Interviewer: How does a binder cover a greasy patch between helices while accommodating the charges around its rim? That is the problem posed by this DUF2867 domain-containing protein from Nocardia.

The target sequence is: MTRQRMSENHADIGPSRVDIVNTDAEMLAVSTLTNIQHTDAHLLRIDHAPDRDAEQWARAVMEDVPAEVRAALERAWQVIALRLTPGGTDAIAGWSIAHNRPDYVLLQAESALGFEGQLLFQCRQSGLVLATFVQFHDPASRTVWERVLPAHLGFVRSLLEAQIGKLA

The starting minibinder, 66 residues long, is: SDEEEESAEEVAARARRIRRKILRMMENGASEEEIEEITEEVEEFKENGSKFGVNELLLALALLKA

Structure prediction before any mutation:
């Protein structure tokens, strides 16, 4: 956990925080994986959220980012060998859209390392949920995932935290 | 002051050097001592690196150890 300095006075949406939350039944019901073997979830708490549907949030978090952030994400996705399909309206940041509803969007991508990942963006009254689901097709991929998991959690937290600065 | 003189370009260059070292170690193999040394470099980078830069290096380091 990186320490933070207080130097900002541009947060018009009030203090918002990223919390680790348990994955609940409502989140899990969205997944199309037949055997979910890893879950994590974060809530970006927002007191006065902009009027956005789930796709708009997912694009804000994953696509409307500075060039250096986009480059870091693309390199990270290449390192874990995600098979992404950039461009078009059927993808967000190269992740295939499996489901798209006003209150949630489910993204998916397969890794050549032998796992399939999903990202769920879900709008709730308290803010924005970003959940991750993983299924391993090769037992070796579970070992790799466990090693990369802390970095994954760091990326998720940083992406959500970046939304706070964009709303200033 | 002297503690905060590293520019964004210098931080980015340091991240690229560390990433390049990790990628070479993944290709060629690395001793336990080499892995300890690069781990320390990543830990030091966390002090001044961007959150995304740090996360990227932690990911690469995790795969090196796998």
């Amino acid at each position: 956990m990186t320490r933070q300095r207080m130097s900002e006075n541009h947060a018009d949406i009030g203090p918002s925080r990223v919390d680790i939350v348990n994955t609940d039944a409502e989140m899990l019901a969205v997944s199309t994986l037949t055997n979910i073997q890893h879950t994590d979830a974060h809530l970006l708490r927002i007191d006065h959220a902009p009027d956005r549907d789930a796709e708009q949030w997912a694009r804000a978090v994953m696509e409307d980012v500075p060039a250096e952030v986009r480059a870091a994400l693309e390199r990270a996705w290449q390192v874990i060998a995600l098979r992404l399909t950039p461009g078009g309206t059927d993808a967000i940041a190269g992740w295939s859209i499996a489901h798209n509803r006003p209150d949630y969007v489910l993204l998916q991508a397969e890794s050549a390392l032998g796992f399939e990942g999903q990202l769920l963006f879900q709008c709730r009254q308290s803010g924005l949920v970003l959940a991750t689901f993983v299924q391993f097709h090769d037992p070796a991929s579970r070992t790799v995932w466990e090693r990369v998991l802390p970095a994954h959690l760091g990326f998720v937290r940083s992406l959500l935290e970046a939304q706070i600065g964009k709303l200033a | 002051s002297d503690e905060e003189e590293e520019s964004a370009e210098e931080v980015a260059a340091r991240a690229r050097r560390i990433r390049r070292k990790i990628l070479r170690m993944m290709e060629n193999g690395a001793s336990e001592e080499e892995i300890e040394e690069i781990t320390e470099e990543v830990e030091e980078f966390k002090e001044n690196g961007s959150k995304f830069g740090v996360n990227e290096l932690l990911l690469a380091l995790a795969l090196l150890k796998a």

Designer: The binder meets that patch mainly through its third helix. All structures and binding effects here are computed predictions, not measurements. We use "position" for binder sites, and names like R75 for target residues.

Interviewer: Take R to E at position 19, K to E at 51 and E to H at 56. Position 19 lies against R75, while 51 and 56 form salt bridges with E161 and R75 respectively. Is this variant predicted to bind less well?

Designer: Yes, far less well in the model, with no reliable placement on the target. Losing both salt bridges may contribute.

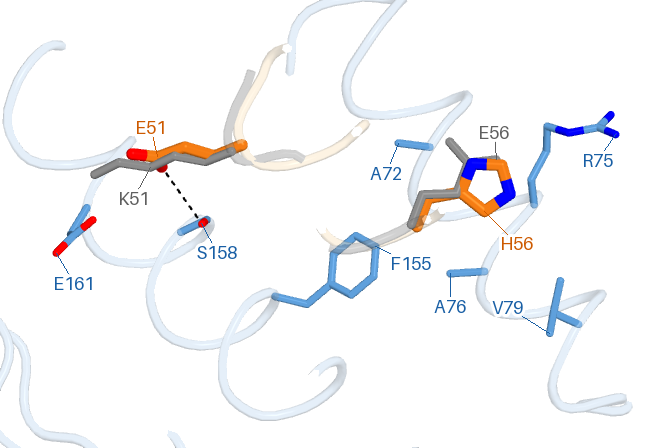
E to H at position 56 and K to E at 51 near R75 and E161, with old side chains gray, new ones orange and target residues blue. Each close-up shows one of several predicted models, with close polar atoms joined by dashes; the discussion ignores those that don't recur across predictions.

Interviewer: Do F to H at position 52 and K to L at 65 make it stickier in the model? The phenylalanine contacts V69, F155, S158 and L159; position 65 has a backbone hydrogen bond with R147.

Designer: No, it is predicted to be much less sticky. Its docking is uncertain, possibly because histidine is too polar for that mostly greasy patch.

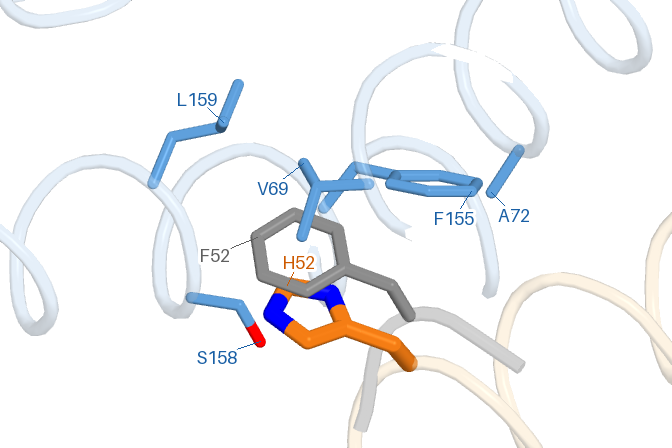
F to H at position 52, beside V69, F155 and L159.

Interviewer: Which way does computed binding move with A to G at position 62, where alanine grazes R147 and V148?

Designer: Upward: predicted binding improves, making this the best design so far. Glycine only brushes R147, so the contacts don't explain the gain.

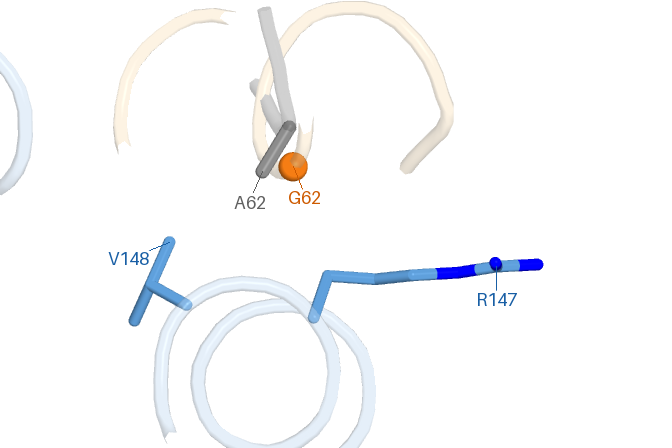
A to G at position 62, beside R147 and V148.

Interviewer: Add R to L at position 19, F to W at 52 and E to R at 56, changing both R75 partners and the ring against F155. Is predicted binding weaker?

Designer: Yes, the model has it far weaker, with no settled arrangement. Arginine may repel R75, and tryptophan may be too bulky.

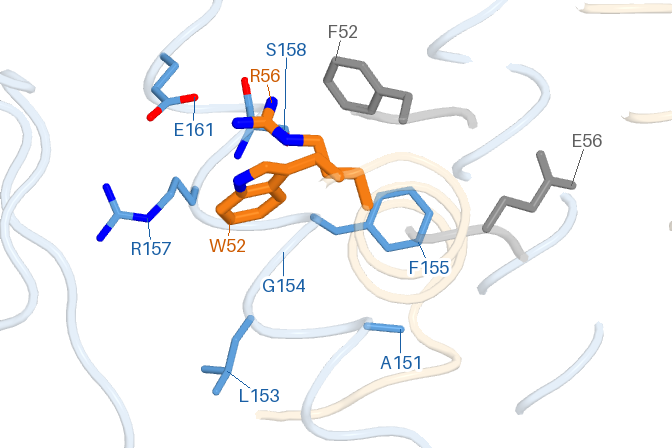
F to W at position 52 and E to R at 56, overlaid on the earlier pose near F155 and S158.

Interviewer: Is it expected to be stickier with S to N at position 50, L to R at 58 and L to M at 59? The loop serine has no steady partner, 58 touches A151, and 59 nestles among A76, V79, V148 and A151.

Designer: No, less sticky, as computed. Methionine also reaches I80, H152 and F155, but arginine scarcely meets A151, and position 55 loses its hydrogen bond to S158. The longer side chains may shift the helix.

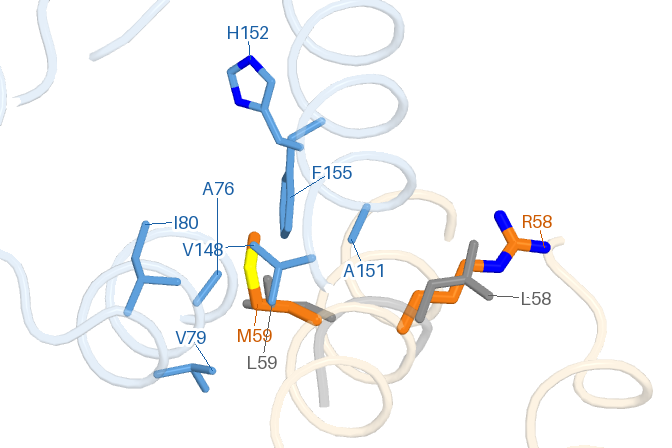
L to M at position 59 and L to R at 58, near V79 and A151.

Interviewer: Where does modelled binding go with E to N at position 5, a loop site without steady contact, and K to L at 65, which now just skims R147?

Designer: Downward, the prediction says. Leucine rests against R147 and position 5 stays unengaged, leaving no clear explanation.

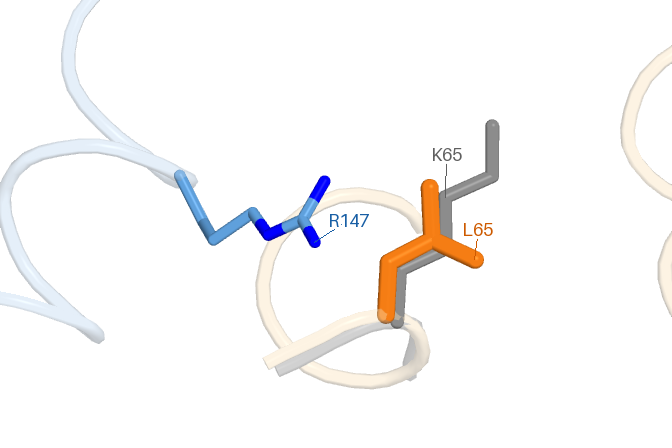
K to L at position 65, beside R147.

Interviewer: Does N to H at position 55 weaken computed binding? The asparagine lies against G154 and F155, hydrogen-bonding to S158 and the G154 backbone.

Designer: Yes, predicted binding falls sharply, and no dependable complex emerges. The larger ring may be hard to seat in this particular design.

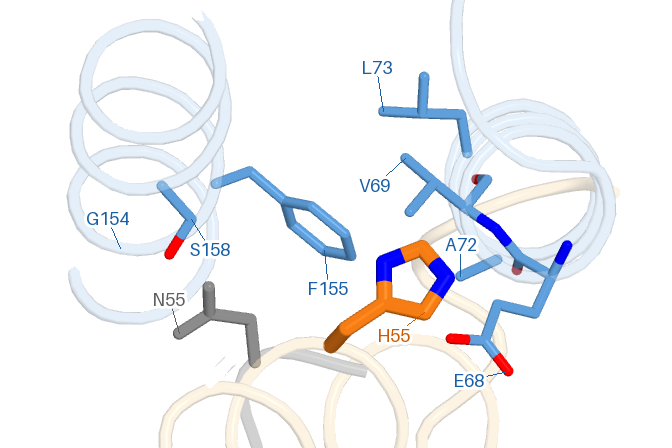
N to H at position 55, overlaid on the earlier pose with V69, G154 and F155.

Interviewer: What about N to L at that same position, with G to V at 53, which has no stable contact? Is that predicted to be stickier?

Designer: Yes, stickier in the model, and both mutations carry forward. Leucine covers G154 and F155 without the hydrogen bonds, and valine meets E68. Position 50 gains a hydrogen bond to E68, and 60 reaches V79. Extra packing or a firmer helix could explain it, though neither mutation can be credited alone.

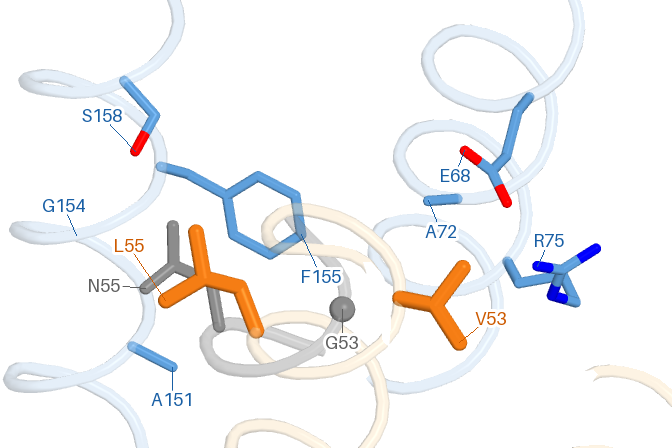
N to L at position 55 and G to V at 53, near E68, G154 and F155.

Interviewer: Give the direction for L to M at position 59 and A to W at both 60 and 66. The leucine fills the hydrophobic patch, 60 touches V79, and 66 touches V144 and R147.

Designer: Steeply downward, by prediction. Methionine trades I80 for F155, the tryptophans find no new partners, and 66 loses V144. The added bulk seems to fit poorly.

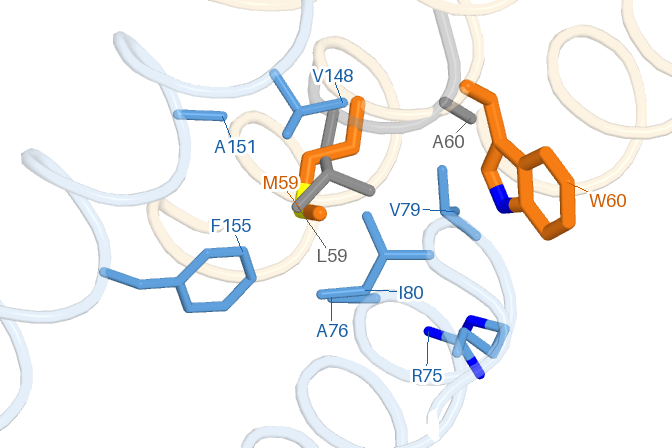
L to M at position 59 and A to W at 60, near V79 and F155.

Interviewer: Is it expected to bind less well with F to L at position 52, L to I at 58 and L to F at 63? Position 52 sits against V69 and F155, 58 grazes A151, and 63 meets V79, L113 and V144.

Designer: Yes, modelled binding is much poorer, with no trustworthy pose. Losing the aromatic ring at 52 is one plausible cause.

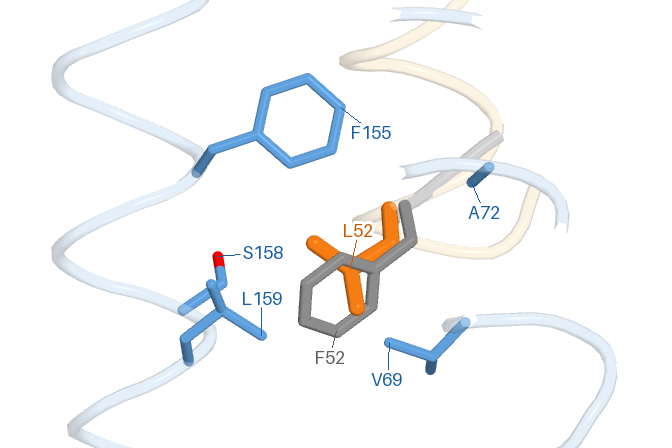
F to L at position 52, beside V69, F155 and L159.

Interviewer: Do K to L at position 51 and L to W at 55 add stickiness in the model? The lysine pairs with E161, and the leucine covers G154 and F155.

Designer: No, it is predicted to be about equally sticky, so neither is kept. The new leucine touches S158, and tryptophan hydrogen-bonds to S158 and the G154 backbone, perhaps offsetting the lost salt bridge.

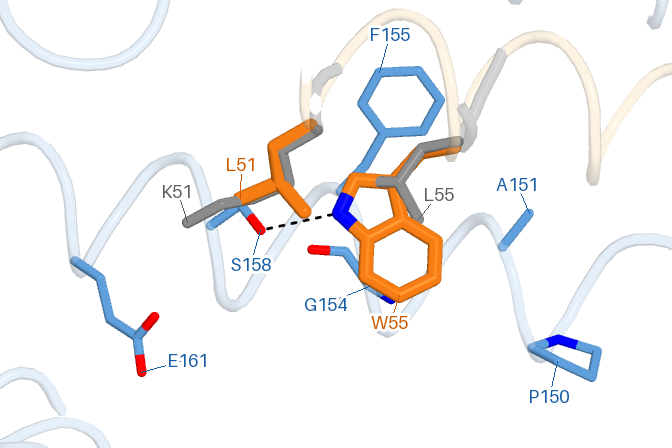
L to W at position 55 and K to L at 51, near G154, S158 and E161.

Interviewer: Which direction for S to D at position 50, L to N at 55 and G to A at 62? The serine hydrogen-bonds to E68, the leucine covers G154 and F155, and the glycine skims R147 and V148.

Designer: Downward: computed binding deteriorates. Asparagine bonds to the G154 backbone and alanine presses on R147 and V148, but aspartate loses E68, probably through repulsion. Undoing two retained mutations may also cost something.

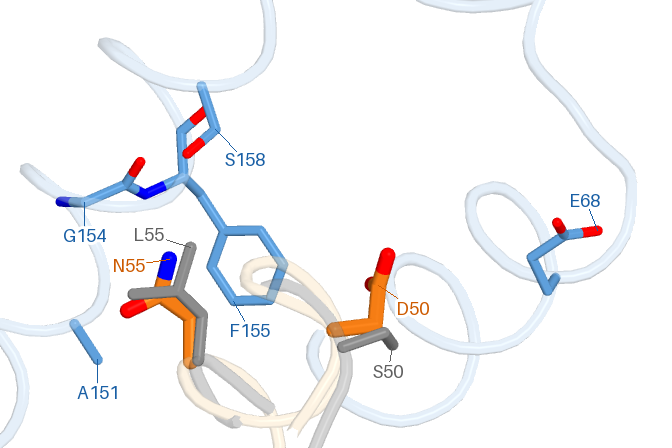
L to N at position 55 and S to D at 50, near E68 and G154.

Interviewer: Is modelled binding weaker with F to I at position 52 and L to V at 55, both neighbors of F155?

Designer: Yes, far weaker in the prediction, and the binder's placement is unresolved. These smaller, beta-branched residues may cover F155 poorly and suit the helix less.

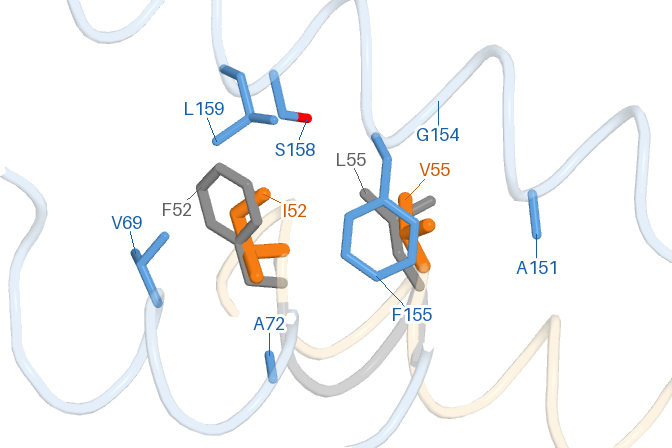
F to I at position 52 and L to V at 55, around F155.

Interviewer: Is it predicted to be stickier with L to M at position 55, over G154 and F155, and K to D at 65, in glancing contact with R147?

Designer: No, it is expected to be less sticky. Methionine keeps both contacts and aspartate gains a salt bridge with R147, so the contacts don't account for the decline.

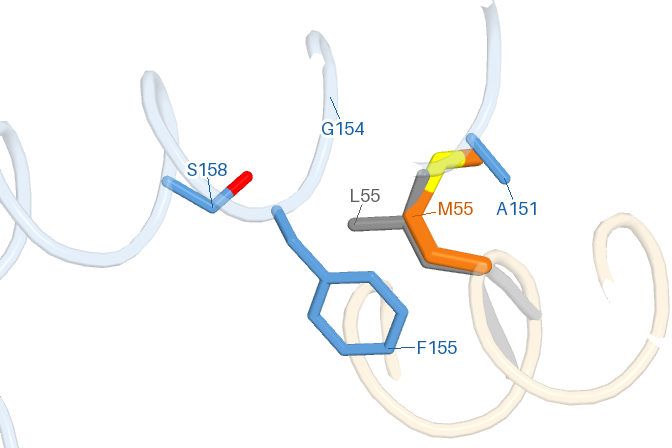
L to M at position 55, beside G154 and F155.

Interviewer: How does predicted binding shift with L to D at position 59, A to V at 60 and A to Y at 66? Positions 59 and 60 share V79, while 66 meets V144 and R147.

Designer: Far downward in the model, with no convincing docked structure. Burying aspartate's charge among hydrophobic residues is probably costly.

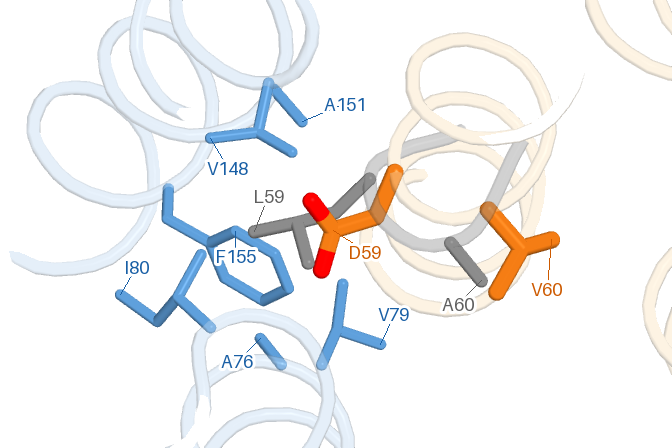
L to D at position 59 and A to V at 60, near V79, I80 and V148.

Interviewer: Does L to F at position 59 alone reduce computed binding? Leucine contacts A76, V79, I80, V148 and A151.

Designer: Yes, predicted binding drops. The ring adds H152 and F155, but position 60 loses V79, suggesting that it props the helix away.

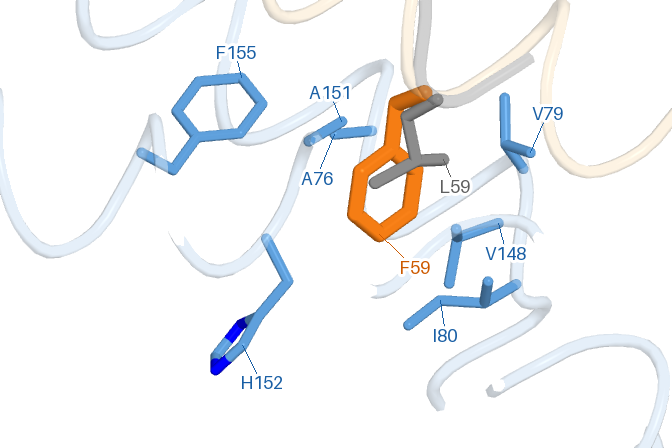
L to F at position 59, among V79, H152 and F155.

Interviewer: Is V to N at position 53, which leans on E68, expected to make it stickier?

Designer: No, much less sticky by computation, with no well-defined pose. Valine's nonpolar packing may matter, and asparagine is a poor helix former.

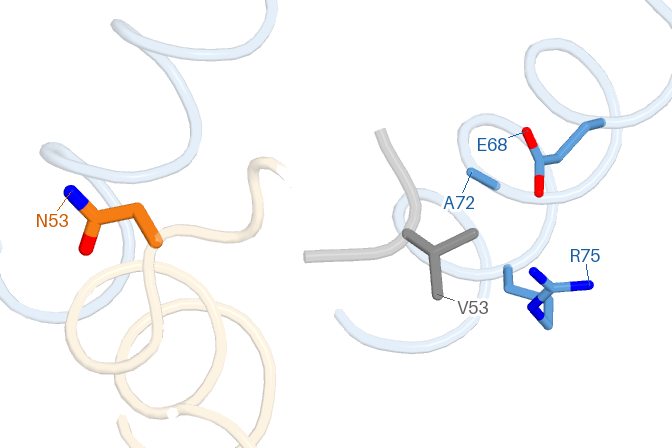
V to N at position 53, overlaid on the earlier pose near E68, A72 and R75.

Interviewer: Which way with K to E at position 51, L to H at 55 and L to V at 63? Position 51 pairs with E161, 55 covers G154 and F155, and 63 meets V79, L113 and V144.

Designer: Upward: predicted binding improves, and all three join the best design so far. Glutamate and histidine both hydrogen-bond to S158, and histidine also bonds to the G154 backbone. Valine keeps only V79, while 66 gains T143. The new bonds may outweigh repulsion from E161. That glutamate and that histidine each appear in earlier variants that fare badly, so context seems to matter.

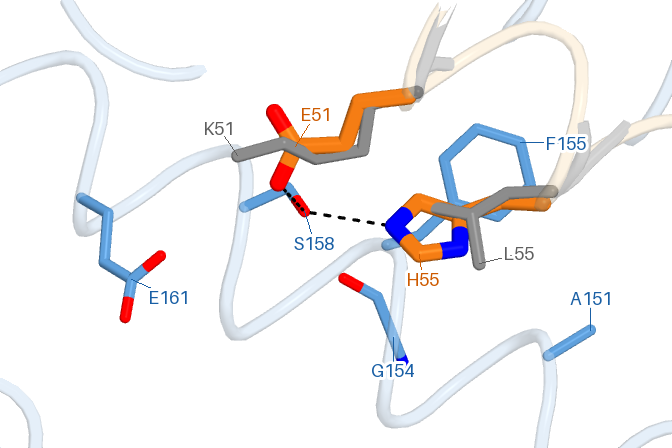
L to H at position 55 and K to E at 51, near G154, S158 and E161.

Interviewer: Is it predicted to bind less well with E to H at position 51, now bonded to S158, and L to Y at 59, in the hydrophobic patch?

Designer: Yes, less well, as modelled. Histidine hardly reaches S158. Tyrosine adds H152 and F155 while 60 loses V79, as with phenylalanine, again suggesting crowding.

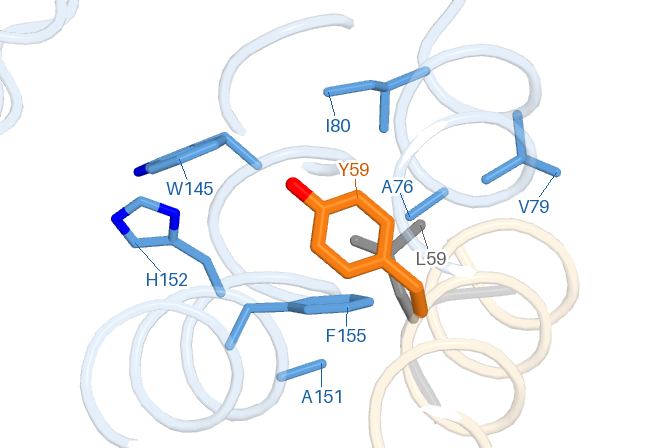
L to Y at position 59, among V79, H152 and F155.

Interviewer: Which design comes out best overall?

Designer: The one with glutamate at position 51, valine at 53, histidine at 55, glycine at 62 and valine at 63. It is predicted to bind far better than the start, with a confidently modelled interface.

Its sequence is: SDEEEESAEEVAARARRIRRKILRMMENGASEEEIEEITEEVEEFKENGSEFVVHELLLALGVLKA

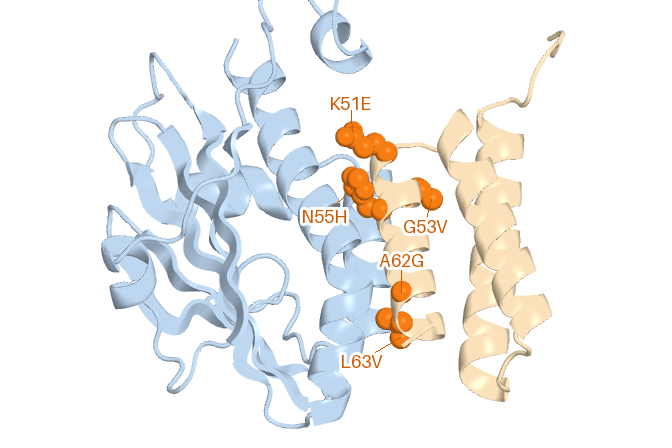
The final complex, with the target pale blue, the binder pale orange and side chains that differ from the start as orange spheres.

Interviewer: What does this target want from a binder?

Designer: The predictions favor a helix with two hydrophobic anchors: phenylalanine at position 52 against V69, F155 and L159, and leucine at 59 against A76, V79, I80 and V148. Around them, they favor valine at 53 and serine at 50 facing E68, glutamate at 56 paired with R75, and glycine at 62. Positions 50, 52 and 56 change only alongside others, so their roles are less certain.

Position 55 accepts leucine or, in the right company, a hydrogen-bonding ring; the best combination is histidine there with glutamate at 51 and valine at 63. The predictions argue against charge or extra bulk at 59, asparagine at 53 and replacing the phenylalanine at 52.